# Mutations in a minibinder against a Pseudomonadota lipoprotein

Target, a lipoprotein from Pseudomonadota: MKKIALSLGLSLTALTGCSSMPQTDHIKANHSSAVTVEFVGQGNYSVQPQQGTVSLYAVESRMADVPATLIQQKKVQVSQVPFRVELSLPTDHLKLIRPPVRSDAEVTYYVTWESDMKNLSGKDAIVIDYDRKFPRVTLNGNTQQIYLRETK

Starting minibinder: GYKRTFRVRDDDGNTLRISFEFHGDDDDPIPEVRARVIDEDDPDRRFTVRATAVYDFDEKKLYAFVYIFDEDGNLYETPLFIIRVPNPAQLR

Here is the predicted structure of the unmutated complex.
Amino acid sequence: MKKIALSLGLSLTALTGCSSMPQTDHIKANHSSAVTVEFVGQGNYSVQPQQGTVSLYAVESRMADVPATLIQQKKVQVSQVPFRVELSLPTDHLKLIRPPVRSDAEVTYYVTWESDMKNLSGKDAIVIDYDRKFPRVTLNGNTQQIYLRETK
Amino acid sequence: GYKRTFRVRDDDGNTLRISFEFHGDDDDPIPEVRARVIDEDDPDRRFTVRATAVYDFDEKKLYAFVYIFDEDGNLYETPLFIIRVPNPAQLR
Repeated sequence: MKKIALSLGLSLTALTGCSSMPQTDHIKANHSSAVTVEFVGQGNYSVQPQQGTVSLYAVESRMADVPATLIQQKKVQVSQVPFRVELSLPTDHLKLIRPPVRSDAEVTYYVTWESDMKNLSGKDAIVIDYDRKFPRVTLNGNTQQIYLRETK
Repeated sequence: GYKRTFRVRDDDGNTLRISFEFHGDDDDPIPEVRARVIDEDDPDRRFTVRATAVYDFDEKKLYAFVYIFDEDGNLYETPLFIIRVPNPAQLR
């Protein structure tokens, strides 16, 4: 019987030490279990009906030279602008982030859109306006706006 | 231009090698980007890749949004890379 297995259970219950530090991570973790994003163009208009993917990414705010972690994706059907998407967050989504985040780390979230249809143009092409507002979102319970632009 | 290569694992455990070339002026927040994707565990696999790059002059970070489509045209992976570029002239 040759198992090189460390018993990890021995140290787990020993972490009952007193903590005098504020629990600011609990505030962030309990702040929102979903994020609502509104994609906003110039006024209200119809687009060619299309299915696309909205993606939510997270990364520790100080990190670079790494991929951001995909937290959630949702396929949606869109026929007009503006449109809204609600993304449910996985339980304990901070544990998904790679490299692993510290309990006191600041995390930055980004949202993207990509249509399943090719060759969309003009107002039918849904394109994020990175110059007006970088598609960064805050998990604060408020609807987050992502601005769209017309393609050339 | 500026070149970078990253390796990421997909949900199936394959290693994707993603190679970038960035080209931009030192005052352009949206440099041109080309990206190539190779599955190092299955090199015959073919992808269609679209990428967008955005440079943040305040944070001195280059964001590369990548959309990887499989051979059937389905969206396969959407990695986002955040790259520190202290001097935007490196993108020239």

All structures and binding outcomes described here were predicted by computation, not measured.

## p.Thr78Ala

Binder Thr78, in strand 6, hydrogen-bonded to target Tyr57 and Gln73. With alanine there, predicted binding was weaker, and the starting sequence remained the working design. The variant could not be placed reliably on the target, but losing the threonine hydroxyl probably removed useful hydrogen bonds.

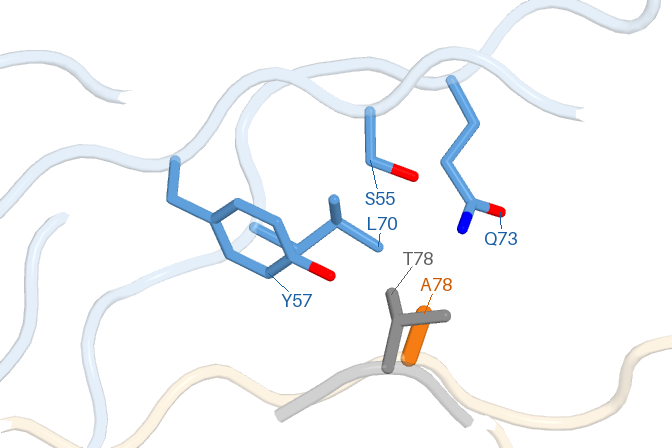
The p.Thr78Ala mutation, with the old side chain in gray, the new one in orange, and target Ser55, Tyr57, Leu70 and Gln73 in blue. Each close-up shows one of several predicted models, with close polar atoms joined by dashes; only those that persist from model to model count as bonds in the text.

## p.Phe81Met

In the same strand, binder Phe81 rested against target Pro67. The methionine variant was predicted to bind more weakly and was dropped. Its position on the target was uncertain, leaving no dependable contacts to explain the result.

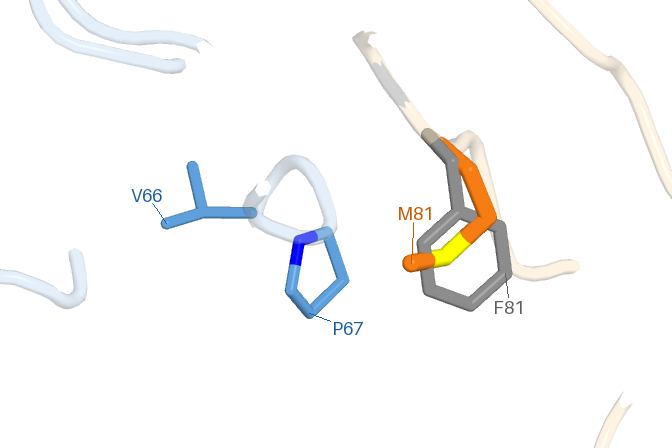
The p.Phe81Met mutation beside target Val66 and Pro67.

## p.Pro79Gln

Binder Pro79, also in strand 6, only grazed target Tyr57. Glutamine was predicted to strengthen binding greatly, and this variant became the working design. Gln79 made a backbone hydrogen bond to target Tyr57, while binder Thr78 lost its own. Binder Arg50 gained a hydrogen bond to the target Ser115 backbone, and binder Tyr63 gained one to target Arg136. Proline lacks an amide hydrogen and restricts the backbone, so replacing it may have let the strand settle better against the target.

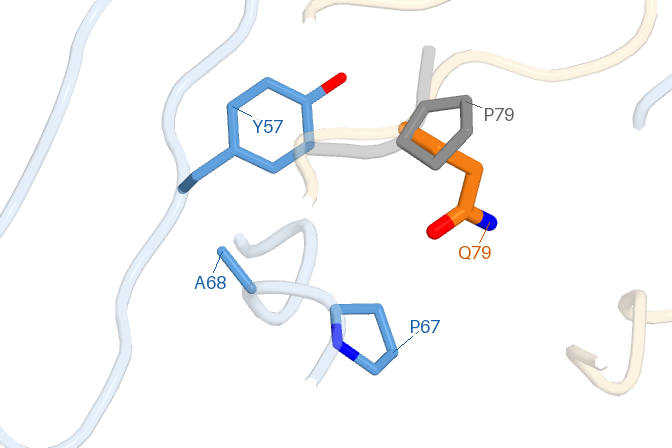
The p.Pro79Gln mutation with target Tyr57, Pro67 and Ala68.

## p.Phe6Ile

Binder Phe6, in strand 1, lay against target Asp65. Isoleucine left predicted binding essentially unchanged and was not adopted. Ile6 made no persistent target contact, suggesting that the ring's packing against aspartate contributed little.

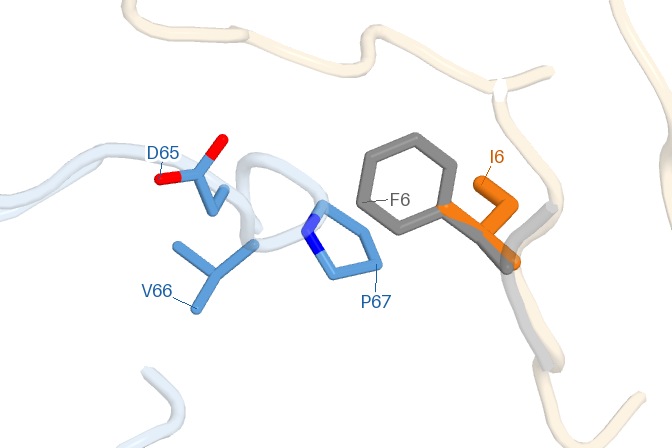
The p.Phe6Ile mutation near target Asp65, Val66 and Pro67.

## p.Tyr76Asn

Binder Tyr76, in strand 6, had no lasting contact with the target. Its mutation to asparagine was computed to be unfavorable, so tyrosine stayed. Asn76 likewise lacked a steady partner, and interface contacts did not explain the loss.

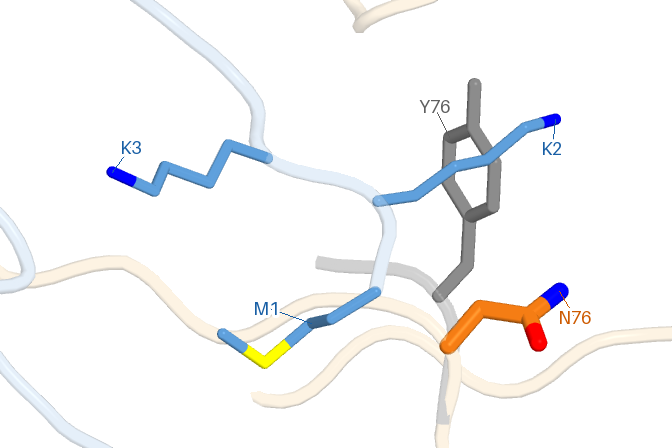
The p.Tyr76Asn mutation, shown with target Met1, Lys2 and Lys3.

## p.Tyr76Leu

The same noncontacting binder tyrosine was next changed to leucine. This variant was predicted to bind more weakly than the working design and was set aside. Leu76 did not engage the target consistently either. Because both a polar and a hydrophobic replacement fell short, the tyrosine may have supported the binder's own fold.

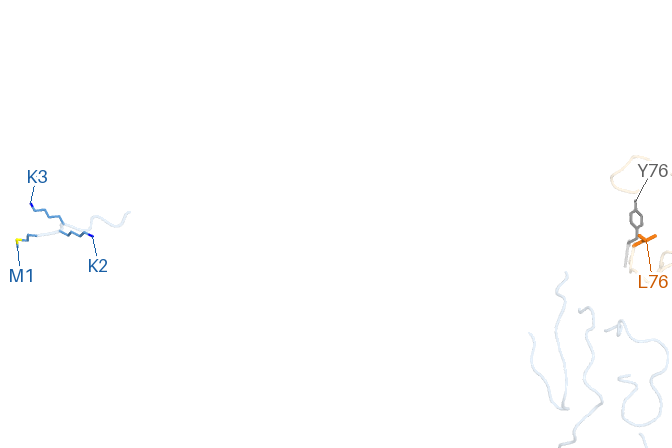
The p.Tyr76Leu mutation, shown with target Met1, Lys2 and Lys3.

## p.Phe81Trp

Binder Phe81, still against target Pro67, was enlarged to tryptophan. Predicted binding was stronger, and the mutation entered the working design. Trp81 covered target Val66 as well as Pro67. Binder Thr78 regained its backbone hydrogen bond to target Tyr57, while binder Ile82 lost contact with target Tyr110. The broader ring may have helped, although its effect could not be separated from these adjustments along the strand.

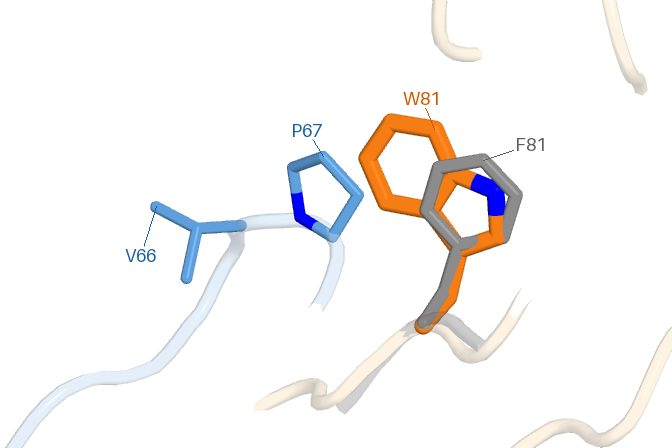
The p.Phe81Trp mutation beside target Val66 and Pro67.

## p.Tyr67Phe and p.Phe69Arg

Two residues in binder strand 5 changed together: Tyr67, which leaned on target Glu114, and Phe69, which only brushed it. The variant was predicted to bind more tightly, and both mutations were carried forward. Phe67 contacted target Thr112 and Glu114. Arg69 lay along Glu114, formed a salt bridge with it and hydrogen-bonded to the target Ser115 backbone. Elsewhere, binder Ile30 reached target Tyr130 and Asp131, and binder Phe65 reached target Pro135. Pairing a positive charge with the glutamate plausibly helped, but neither mutation was tested alone, so the gain belonged to the pair.

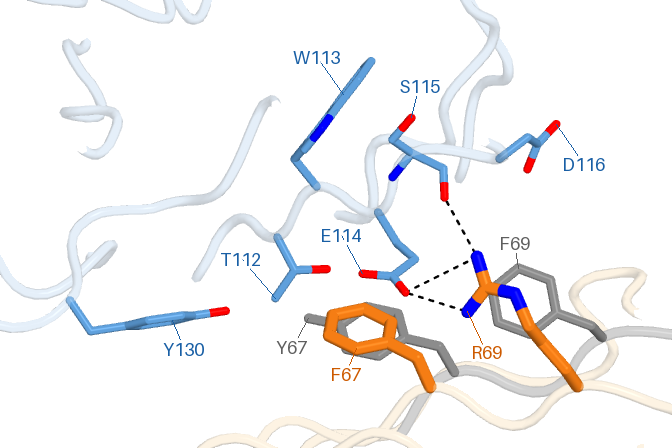
The p.Tyr67Phe and p.Phe69Arg mutations with target Thr112 through Asp116 and Tyr130.

## p.Asp58Gln and p.Glu59Asp

In a binder loop, Asp58 had no regular target partner, whereas Glu59 formed a salt bridge with target Arg136. Mutating both was computed to be roughly neutral, and the working design was retained. Gln58 also lacked a partner, and the shorter Asp59 scarcely reached Arg136. Binder Asp56 formed a salt bridge with that arginine instead, which may have compensated.

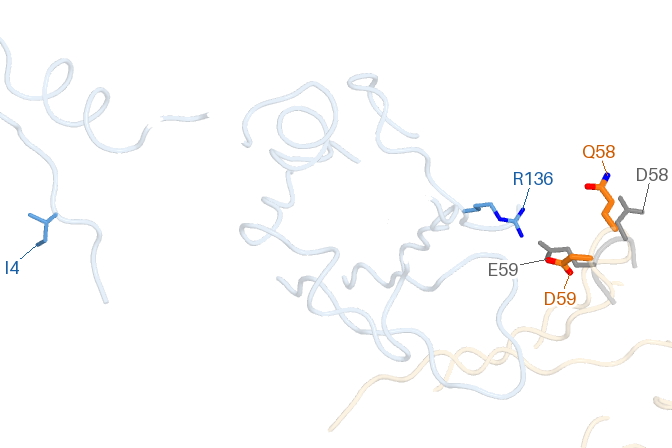
The p.Asp58Gln and p.Glu59Asp mutations with target Ile4 and Arg136.

## p.Leu75Gln

Binder Leu75, in a loop, nestled against target Thr53 and Glu114. With glutamine, predicted binding was far weaker, and the variant was discarded. The binder shifted on the target, with Gln75 touching target Met1 and pairing backbones with target Lys2. Binder Val8, Arg9 and Asp11 also engaged the target's N-terminus, while binder Ile30 and Thr52 left target Tyr130. Leucine's nonpolar packing probably helped hold the original arrangement in a way that a polar amide could not.

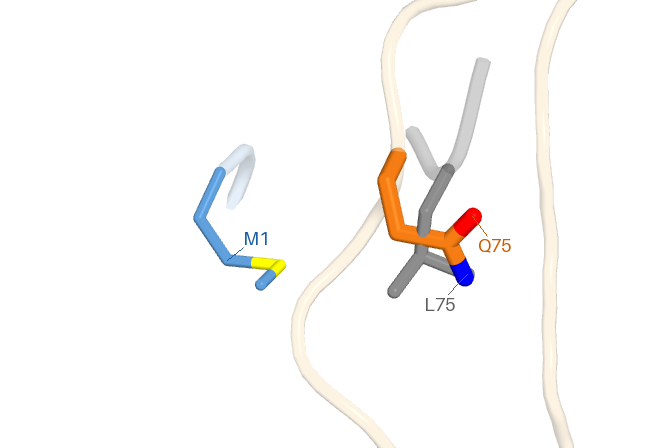
The p.Leu75Gln mutation with target Met1, showing the previous binder superimposed on the variant's pose.

## p.Trp81Phe

Binder Trp81, spanning target Val66 and Pro67, was returned to phenylalanine. The variant was predicted to bind about as tightly, and tryptophan was kept. Phe81 touched only Pro67. The Val66 contact thus appeared dispensable here, and tryptophan's earlier advantage may have depended on the surrounding sequence, which had since changed in strand 5.

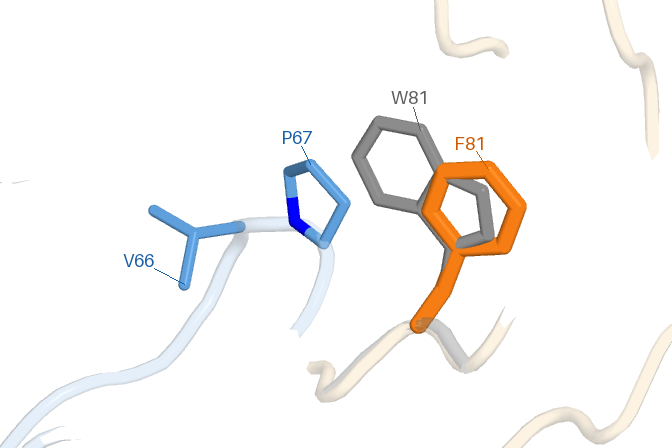
The p.Trp81Phe mutation beside target Val66 and Pro67.

## p.Arg84Val

Binder Arg84, in strand 6, hydrogen-bonded to the target Arg62 backbone, lay against target Ala64 and made a backbone hydrogen bond to target Asp65. Valine was predicted to weaken binding greatly and was rejected. Val84 kept the Ala64 and Asp65 contacts but not the bond to Arg62. Binder Ile30 lost target Tyr130 and Asp131, binder Leu75 lost target Thr53, and strand 1 picked up contacts near the target's N-terminus. Arginine's long, hydrogen-donating side chain may have anchored this edge of the interface.

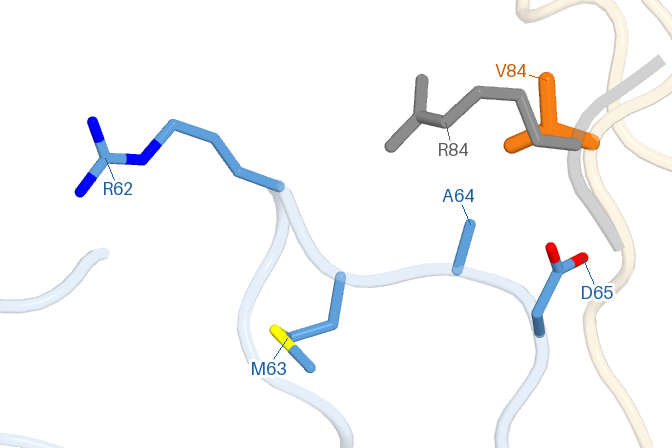
The p.Arg84Val mutation with target Arg62, Met63, Ala64 and Asp65.

## p.Trp81Val

Binder Trp81, lying over target Val66 and Pro67, was replaced by the much smaller valine. Predicted binding stayed about the same, as the working design kept its tryptophan. Val81 only skimmed both residues, but binder Val8 now met target Pro67. That contact, together with valine's preference for strands, may explain why valine was tolerated when methionine, in an earlier background, was not.

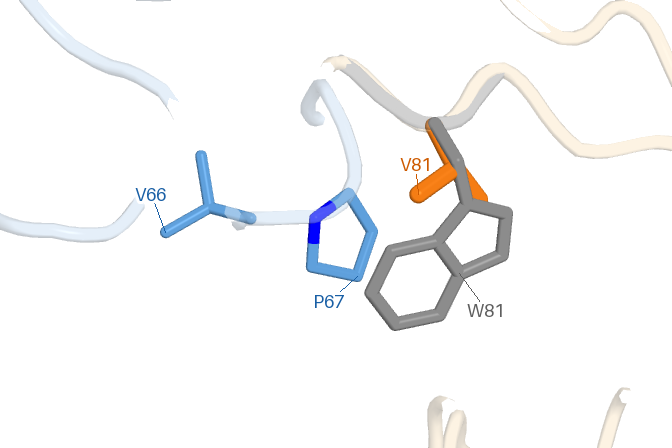
The p.Trp81Val mutation beside target Val66 and Pro67.

## p.Phe65Tyr and p.Asp72Glu

Binder Phe65, in strand 5, sat among target Thr112, Tyr130, Phe134 and Pro135, while binder Asp72, in a loop, made no sustained target contact. The double mutation was computed to be unfavorable and was not retained. Tyr65 kept those partners except Pro135, Glu72 found none, and binder Ile30 lost target Tyr130. An added hydroxyl may have suited this largely nonpolar patch poorly, although an effect of Glu72 could not be excluded.

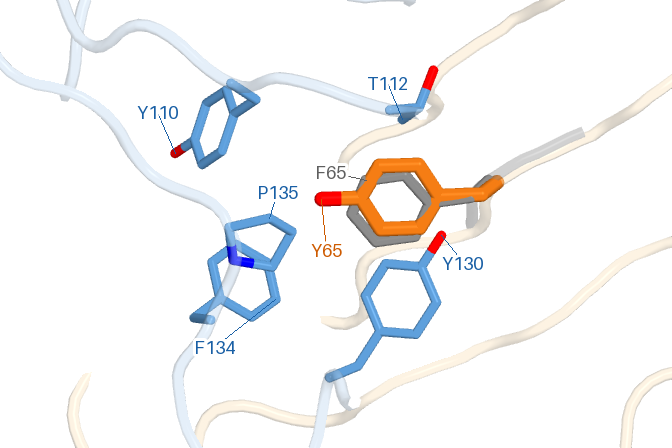
The p.Phe65Tyr mutation among target Tyr110, Thr112, Tyr130, Phe134 and Pro135.

## p.Leu80Met

Binder Leu80, in strand 6, fitted against target Tyr57, Ala68 and Tyr110 and paired backbones with Ala68. Methionine made little difference to predicted binding, so leucine remained. Met80 preserved all these contacts, suggesting that either hydrophobic chain could fill the site. Binder Ile82 gained packing with target Ala64 and Ala68, while binder Tyr63 lost its hydrogen bond to target Tyr110.

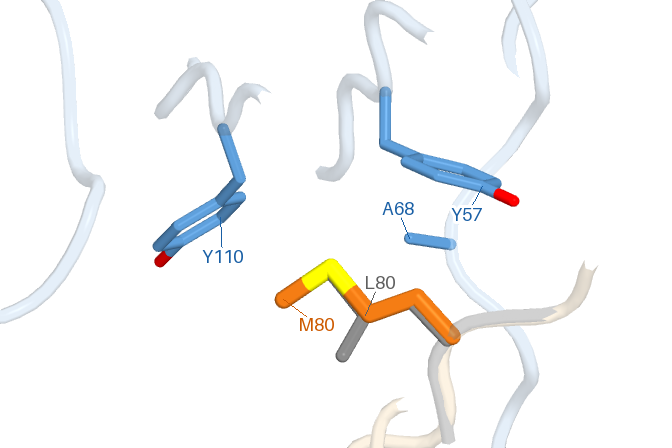
The p.Leu80Met mutation with target Tyr57, Ala68 and Tyr110.

## The resulting design

The best design combined p.Tyr67Phe, p.Phe69Arg, p.Pro79Gln and p.Phe81Trp. It was predicted to bind far more tightly than the starting minibinder, with a confidently modelled interface.

Final sequence: GYKRTFRVRDDDGNTLRISFEFHGDDDDPIPEVRARVIDEDDPDRRFTVRATAVYDFDEKKLYAFVFIRDEDGNLYETQLWIIRVPNPAQLR

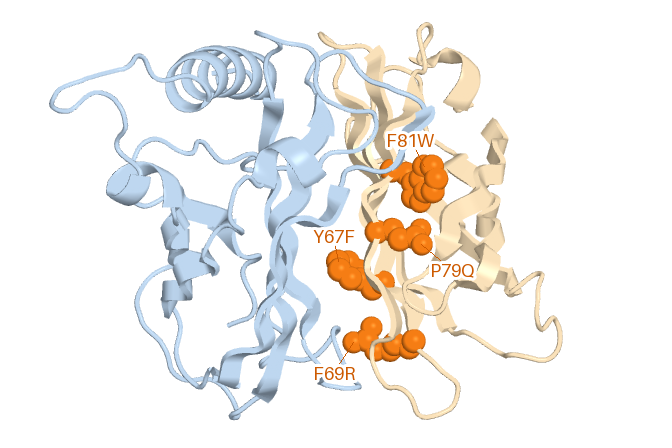
The final complex, with the target in pale blue, the binder in pale orange and the mutated side chains as orange spheres.

## What the predictions favored

The predictions favored a binder whose strand 6 paired its backbone with target Asp65, Val66 and Ala68. Along that strand, they preferred threonine at 78 for hydrogen bonding, glutamine over proline at 79, leucine or methionine at 80, and arginine at 84 to reach the target Arg62 backbone. Binder position 81 accepted tryptophan, phenylalanine or valine once the other retained mutations were present.

In binder strand 5, the favored design set aromatic Tyr63 and Phe65 against the patch around target Tyr110, Tyr130 and Phe134, and the Phe67–Arg69 pair against target Glu114. Its loops supplied nonpolar Leu75 beside target Thr53 and an acidic partner for target Arg136.

The predictions argued most strongly against polar glutamine at binder position 75, short valine at 84 and proline at 79. They also disfavored alanine at 78, methionine at 81, Tyr65 together with Glu72, and both replacements of Tyr76, even though that tyrosine made no steady contact with the target.